# Mutating a minibinder against Ruminococcus sigma-70 region 2

The target was sigma-70 region 2 from Ruminococcus.

Target sequence: MPQDEAAFAKFYARHVDTVYRMCYMRMKNQMDAEDVTQDVFLRAMQQPQLWSDDDHARAWLLVTASNLCKNAMHHWSRTKREEVEDWEATLGTTASPDEVSAVMSAVMGLPDQYKTVVYLFYYEGYSGAEIAGMLGKKESTVRSLLHRSKKMLLKKLGGEPYAETGR

Starting binder sequence: MEKTLAELLAETRRLHAEYEAAGNTDPEISNQLNIVIAQILINGIDYHFDGEPYTIAERREKLRELVQ

Predicted complex (target, then binder):
């Protein structure tokens, strides 16, 4: 129905960037991130009750994106992993190591199991308890993941400057 | 007043050193690290995607406004 199409289009416009950013961080390239993002929203089209409840919808979309990224990496990964461009080489071939590039390198360099909790906790602002409910994990498990993620992030963001041997 | 990303990165290094000097157990320093890491990730990721930079509080508040 045209009314349903308009409501879904507004819903899509409100959420697509958040979903795409998570998918991009997980899939490490634009084409795969777009494919998973599309799949997330195809599933959301079948859940009209989401379109009017943005708090519930956002959590649902991000969990769905995380699951679909995981599945895509396992299902797709043998052939695509061999063909996947080195994200940092592609983005950093001409970029200076500025602060933005360093932040993206730190996040993209995390093991996949930590990227979701880092995104949900630091970027989206969910509490550990909310993340546990979203992911179907114990709060203690999420606390451990966040603790380990924080240690890795601090090392990456604190980064040792290379010694300037000529100076 | 918002800090630059460079200032946030420098603050993170200082807070991390203080945290380690305190034995990695001070909950106030740990919370300050969480806040600065969040500010860094929000600003860095948003600028990378050419999106609007938001604080954690602002991002959650925008979502709540859409639900009302």
């Amino acid at each position: 129905m045209p009314q349903d199409e308009a409501a879904f289009a507004k819903f899509y416009a409100r959420h697509v960037d958040t979903v795409y950013r998570m998918c991009y961080m997980r899939m490490k390239n634009q084409m795969d991130a777009e494919d998973v993002t599309q799949d997330v929203f195809l599933r959301a089209m079948q859940q009209p009750q989401l379109w009017s409840d943005d708090d519930h919808a956002r959590a649902w979309l991000l969990v769905t994106a995380s699951n679909l990224c995981k599945n895509a990496m396992h299902h797709w990964s043998r052939t695509k992993r061999e063909e996947v461009e080195d994200w940092e080489a592609t983005l950093g071939t001409t970029a200076s190591p500025d602060e933005v590039s360093a932040v993206m390198s730190a996040v993209m360099g995390l093991p996949d199991q930590y990227k979701t909790v880092v995104y949900l906790f630091y970027y989206e602002g969910y509490s550990g308890a909310e993340i546990a409910g979203m992911l179907g994990k114990k709060e203690s498990t999420v606390r451990s993941l966040l603790h380990r993620s924080k240690k890795m992030l601090l090392k990456k963001l604190g980064g040792e400057p290379y010694a300037e041997t000529g100076r | 007043m918002e800090k630059t990303l460079a200032e946030l990165l420098a603050e993170t290094r200082r807070l991390h050193a203080e945290y380690e000097a305190a034995g990695n157990t001070d909950p106030e320093i740990s919370n300050q690290l969480n806040i600065v890491i969040a500010q860094i990730l929000i600003n860095g990721i948003d600028y990378h995607f050419d999106g609007e930079p938001y604080t954690i509080a602002e991002r959650r508040e925008k979502l709540r406004e859409l639900v009302q």

All structures and binding effects described here were predicted by computation, and none was measured.

1. The first mutant combined Asp46His and Leu63Ala. On binder helix 2, Asp46 formed a salt bridge with target Arg21 and a hydrogen bond with Tyr123; Leu63, on helix 3, had no stable contact. The mutant was predicted to bind less strongly than the start, which remained the working design. His46 kept the hydrogen bond but lost the bridge, while Ala63 met target Tyr12. Neither mutation could be blamed individually.

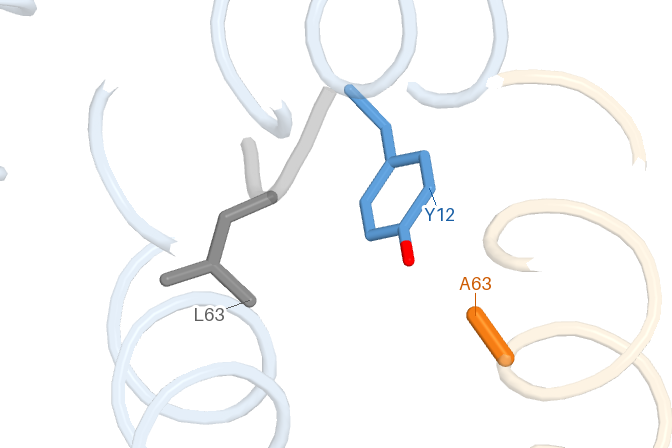
Leu63Ala near target Tyr12, with the old side chain overlaid in gray, the new one orange and target residues blue. These views use one predicted model apiece and draw its polar contacts as dashes; the text goes by what most predictions agree on, which may be fewer bonds.

2. Phe49Leu came with Leu63Phe. Phe49, on helix 2, lay against target Tyr20, Arg21 and Tyr24. The computed verdict was unfavorable. Leu49 lost Tyr20, although Phe63 reached target Phe8, Tyr12 and Phe41. Those additions may not have compensated for removing an aromatic ring from beside two tyrosines.

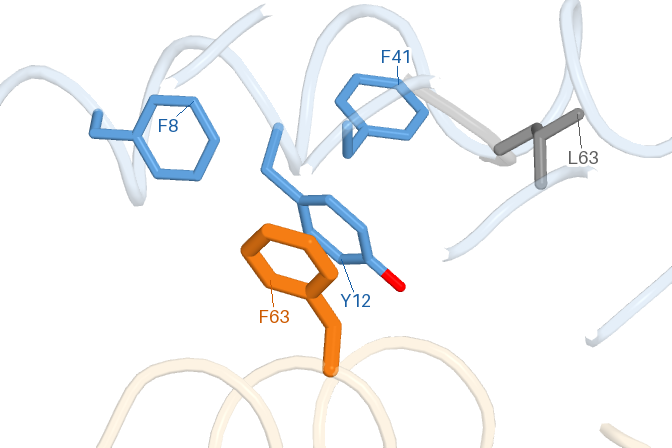
Leu63Phe overlaid beside target Phe8, Tyr12 and Phe41.

3. Asp46Asn, His48Leu and Leu63Ala revisited the salt bridge and replaced a helix 2 histidine that touched target Met104. Predicted affinity came out about even, so the start was retained. Asn46 held target Tyr123 but lost Arg21, while Leu48 added Leu91 and Val100 in a shifted pose. Extra hydrophobic contact may have offset the missing charge pair.

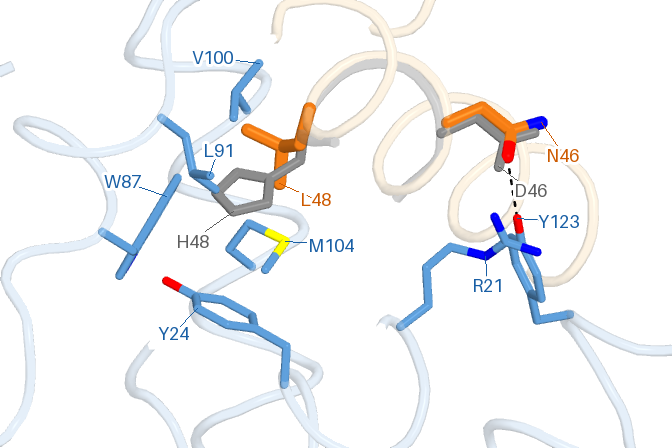
His48Leu and Asp46Asn with target Arg21, Leu91, Val100, Met104 and Tyr123.

4. Asn34Asp was paired with Leu66Arg. Asn34, on helix 2, touched target Tyr122 and hydrogen-bonded to Lys150; Leu66, on helix 3, had no lasting partner. The pair made for a better predicted binder and became the working design. Asp34 formed a salt bridge with target Lys150, hydrogen-bonded to Tyr122 and reached Phe121. Since Arg66 stayed unengaged, the new charge pair was the likelier cause, though it was never isolated.

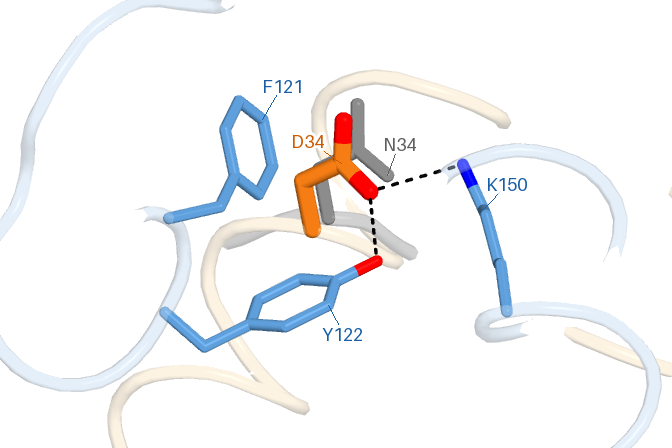
Asn34Asp with target Phe121, Tyr122 and Lys150.

5. Asn24Asp changed a binder loop residue outside the interface, and Leu63Phe a leucine that now touched target Tyr12. Modelled affinity stayed roughly level, and neither was kept. Asp24 found no partner and Phe63 only grazed target Gln38, suggesting that neither contributed much.

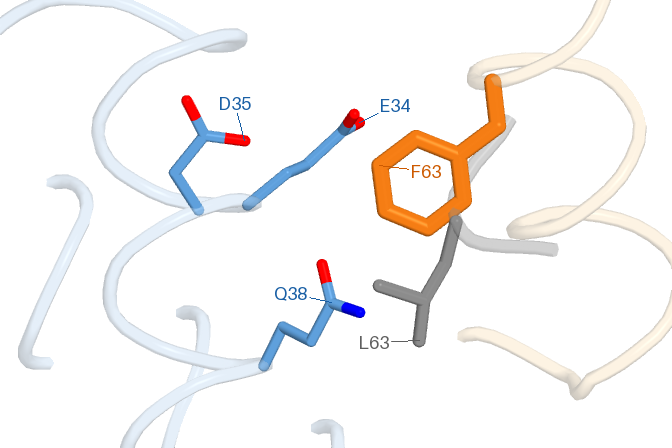
Leu63Phe overlaid near target Glu34, Asp35 and Gln38.

6. Ile37Trp and Asp46Trp enlarged two helix 2 residues: Ile37 sat against target Tyr122 and Leu154, and Asp46 hydrogen-bonded to Tyr123. This mutant was expected to bind less strongly than the working design. Trp37 added target Lys150, Leu153 and Leu157, but Trp46 lost the hydrogen bond, and binder Ser30 lost its bonds to Lys150. The bulky rings probably displaced the binder, trading polar contacts for packing.

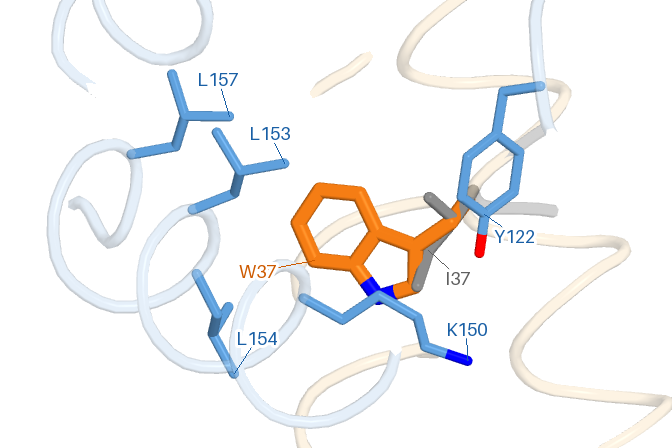
Ile37Trp among target Tyr122, Lys150, Leu153, Leu154 and Leu157.

7. Ser30Ala came with Glu52Asn. Ser30, on helix 2, held target Lys150 through side-chain and backbone hydrogen bonds; loop residue Glu52 made no regular contact. The predicted verdict was neutral, leaving the working design unchanged. Ala30 preserved the backbone bond and Asn52 remained free, so the serine hydroxyl appeared dispensable.

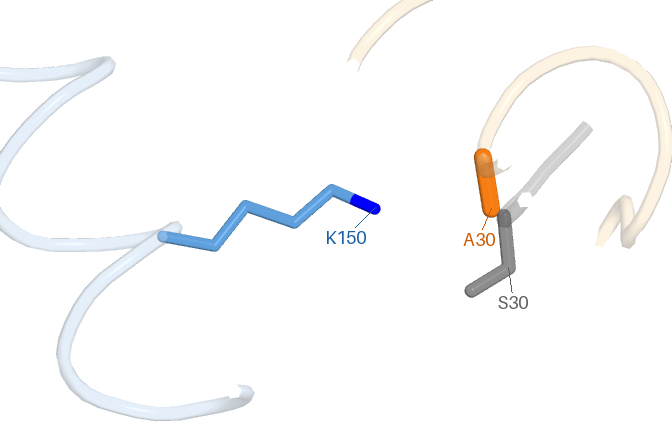
Ser30Ala beside target Lys150.

8. Next came Ala10Leu on helix 1, Ile37His, and Val67Ile in the tail. Of the original residues, only Ile37 engaged the target, at Tyr122 and Leu154. Computed affinity came out far behind. His37 kept both partners and added Lys150 and Leu153, the other two stayed unengaged, and binder Arg13 lost target Gly158. A polar imidazole was probably costly to bury in this largely hydrophobic patch.

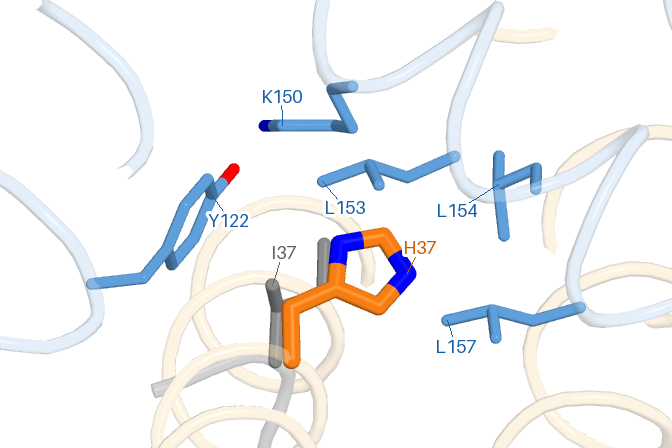
Ile37His among target Tyr122, Lys150, Leu153 and Leu154.

9. Arg13Asp, Ile42Val and Arg66Ile altered one residue per helix. Arg13 rested on target Gly158 and Pro161, Ile42 touched Tyr123, and Arg66 was free. They made for an essentially unchanged predicted binder and were not adopted. Asp13 only brushed target Leu157 to Gly159, while Val42 still reached Tyr123, suggesting that both sites tolerated shorter side chains.

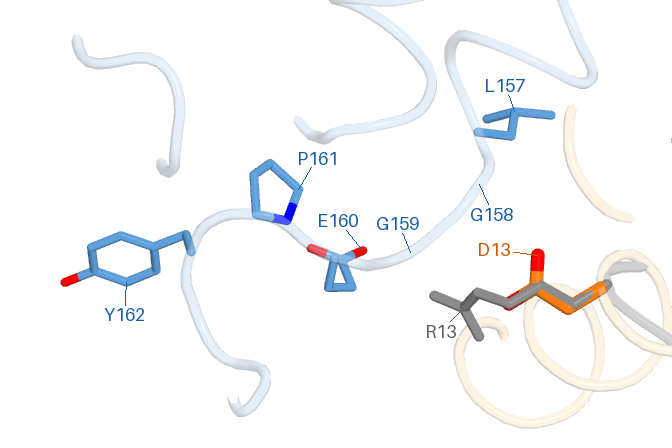
Arg13Asp beside the target stretch from Leu157 to Tyr162.

10. Phe49Ser and Arg66Leu replaced the ring against target Tyr20, Arg21 and Tyr24, and the free arginine. The mutant showed a loss in predicted affinity. Ser49 scarcely reached Tyr20, and Leu66 made no stable contact. Binder Asp46 regained its bridge to target Arg21, absent from the working design, but this apparently could not replace the lost packing.

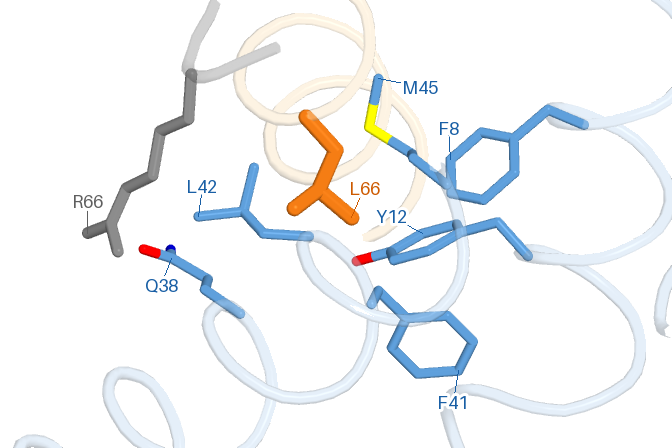
Arg66Leu overlaid near target Phe8, Tyr12, Gln38 and Phe41.

11. Phe49Leu and Arg66Ile changed the same two residues, and this mutant was modelled as binding less strongly. Leu49 touched all three of the ring's target partners, Ile66 stayed free, and the Asp46 bridge returned. The contacts alone did not explain the loss.

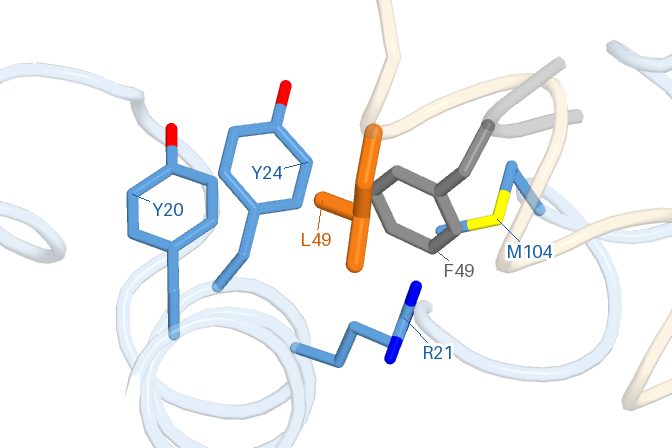
Phe49Leu with target Tyr20, Arg21, Tyr24 and Met104.

12. Leu5Phe, Asp34Phe and Leu41Ile came together. Leu5, on helix 1, touched target Val103; Asp34 bonded to Lys150 and Tyr122; and Leu41, on helix 2, lay against Val107 and Tyr122. The computed verdict was strongly unfavorable. Phe5 and Ile41 kept those partners, but Phe34 lost both polar bonds, and binder Ser30 and Leu33 also lost interactions with target Lys150. Stripping partners from that lysine was the likeliest cause.

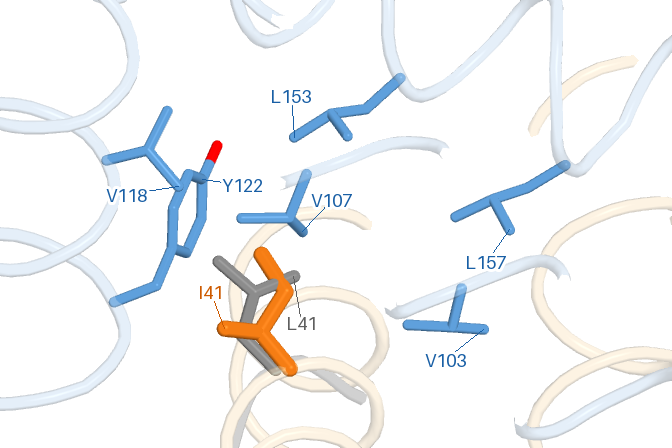
Leu41Ile with target Val103, Val107, Val118 and Tyr122.

13. Leu9His on helix 1 accompanied Arg59Pro on helix 3. Leu9 contacted target Leu157, while Arg59 only skimmed Tyr12. Predicted affinity came out about even, and the working design stood. His9 kept Leu157 and added target Glu99; Pro59 had no partner. Binder Asp46 and Asp50 both bridged to target Arg21, perhaps balancing packing lost elsewhere and proline's usual cost in a helix.

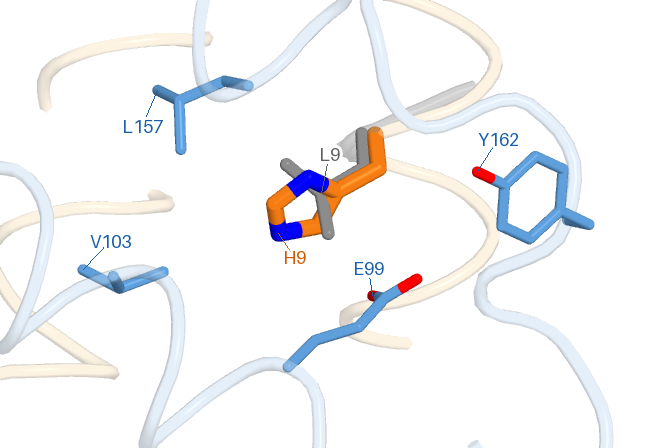
Leu9His with target Glu99, Val103, Leu157 and Tyr162.

14. Leu5Met and Phe49Asp replaced the leucine on target Val103 and the ring on Tyr20, Arg21 and Tyr24. They made for a much worse predicted binder. Met5 kept Val103 and added Glu99, but Asp49 disengaged, and binder Leu41 and His48 lost target Val107 and Met104, respectively. Despite its arginine, this patch seemed to need a hydrophobic partner at binder position 49.

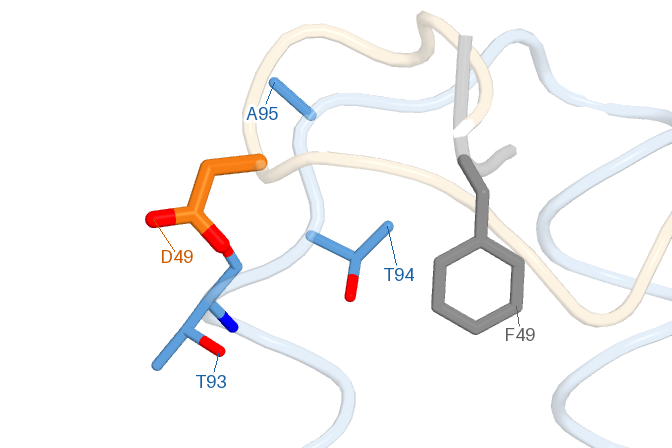
Phe49Asp overlaid near target Thr93, Thr94 and Ala95.

15. Thr12Phe and Ala38Ser were combined with Phe49Leu. Thr12, on helix 1, hardly reached target Leu154; Ala38, on helix 2, rested on Tyr122; and Phe49 occupied its tyrosine patch. The mutant gained predicted affinity and became the working design. Phe12 covered target Leu154, Leu157 and Gly158, and Ser38 hydrogen-bonded to the Tyr122 backbone. In the shifted pose, Leu49 lost target Tyr20, while binder His48 bonded to Tyr24. Since both earlier Phe49Leu mutants had fallen behind, the other two mutations plausibly supplied the gain.

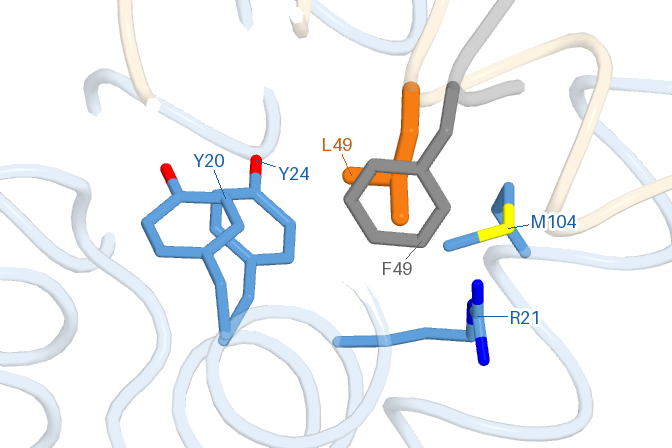
Phe49Leu beside target Tyr20, Arg21, Tyr24 and Met104.

16. Leu41Tyr and Tyr47Trp enlarged two helix 2 residues. Leu41 touched target Val107 and Tyr122, and Tyr47 touched Pro97 and Val100. The mutant was expected to bind less strongly and was dropped. Tyr41 added target Val118 and Tyr119, and Trp47 added Ser96, but binder Ile45 and Asp46 lost packing against Met104 and Tyr123, respectively. The extra bulk may have lifted these neighbors away.

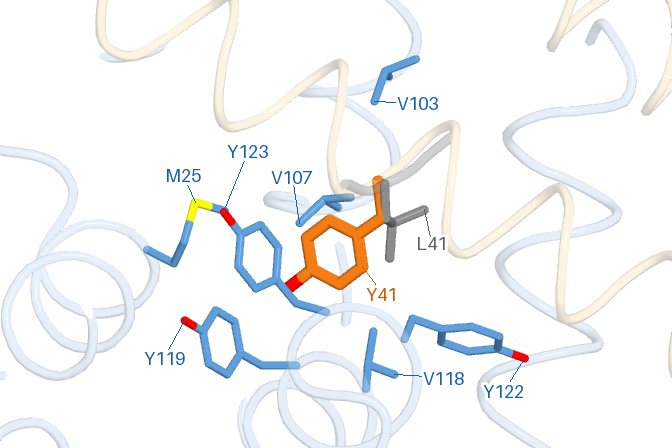
Leu41Tyr among target Val107, Val118, Tyr119 and Tyr122.

17. Phe12Leu was paired with Asp50Phe. Phe12 lay on target Leu154, Leu157 and Gly158, whereas Asp50, on helix 2, had no consistent partner. The predicted verdict was favorable, and both were kept. Leu12 retained those contacts, Phe50 reached target Asp17, and binder Leu9 and Arg13 engaged Leu157. Leucine may have let helix 1 settle better, and removing a negative charge near Asp17 may also have helped.

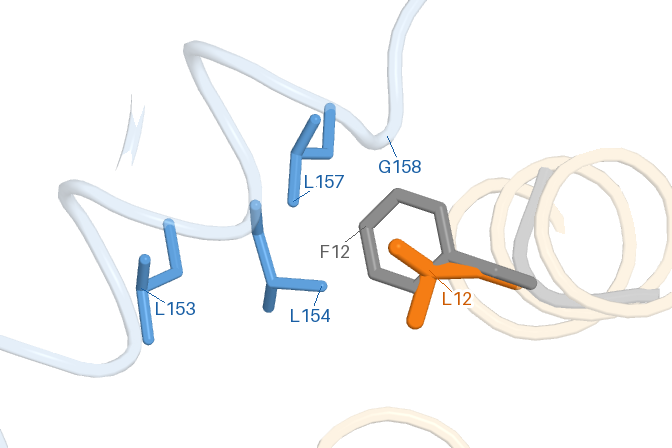
Phe12Leu with target Leu153, Leu154, Leu157 and Gly158.

That last mutant was the best design overall, predicted to bind far better than the start and with a confidently modelled interface. Its net mutations were Thr12Leu, Asn34Asp, Ala38Ser, Phe49Leu, Asp50Phe and Leu66Arg.

Final binder sequence: MEKTLAELLAELRRLHAEYEAAGNTDPEISNQLDIVISQILINGIDYHLFGEPYTIAERREKLRERVQ

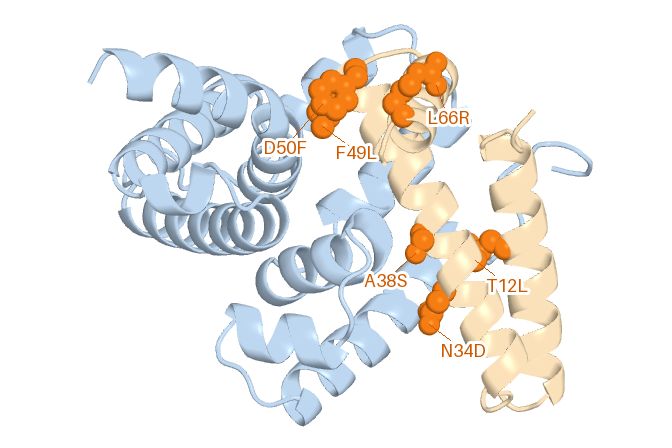
The final complex, with the target pale blue, the binder pale orange and side chains that differ from the start as orange spheres.

The predictions favored an interface carried by binder helix 2: aspartate at 34 facing target Lys150, medium-sized aliphatic residues at 37 and 41 around Tyr122, and a small hydrogen-bond donor at 38. Position 49 needed a hydrophobic side chain against target Arg21 and Tyr24, either phenylalanine or, alongside the mutations at 12 and 38, leucine. Leucine at 12, against target Leu154 and Leu157, was favored together with phenylalanine at 50. All these preferences were inferred from combined mutations.

The predictions went against mutants with a small polar or acidic residue at 49, histidine at 37, phenylalanine at 34, or large aromatics at 37, 41 and 46. Added contacts tended not to pay when they came at the expense of existing ones nearby.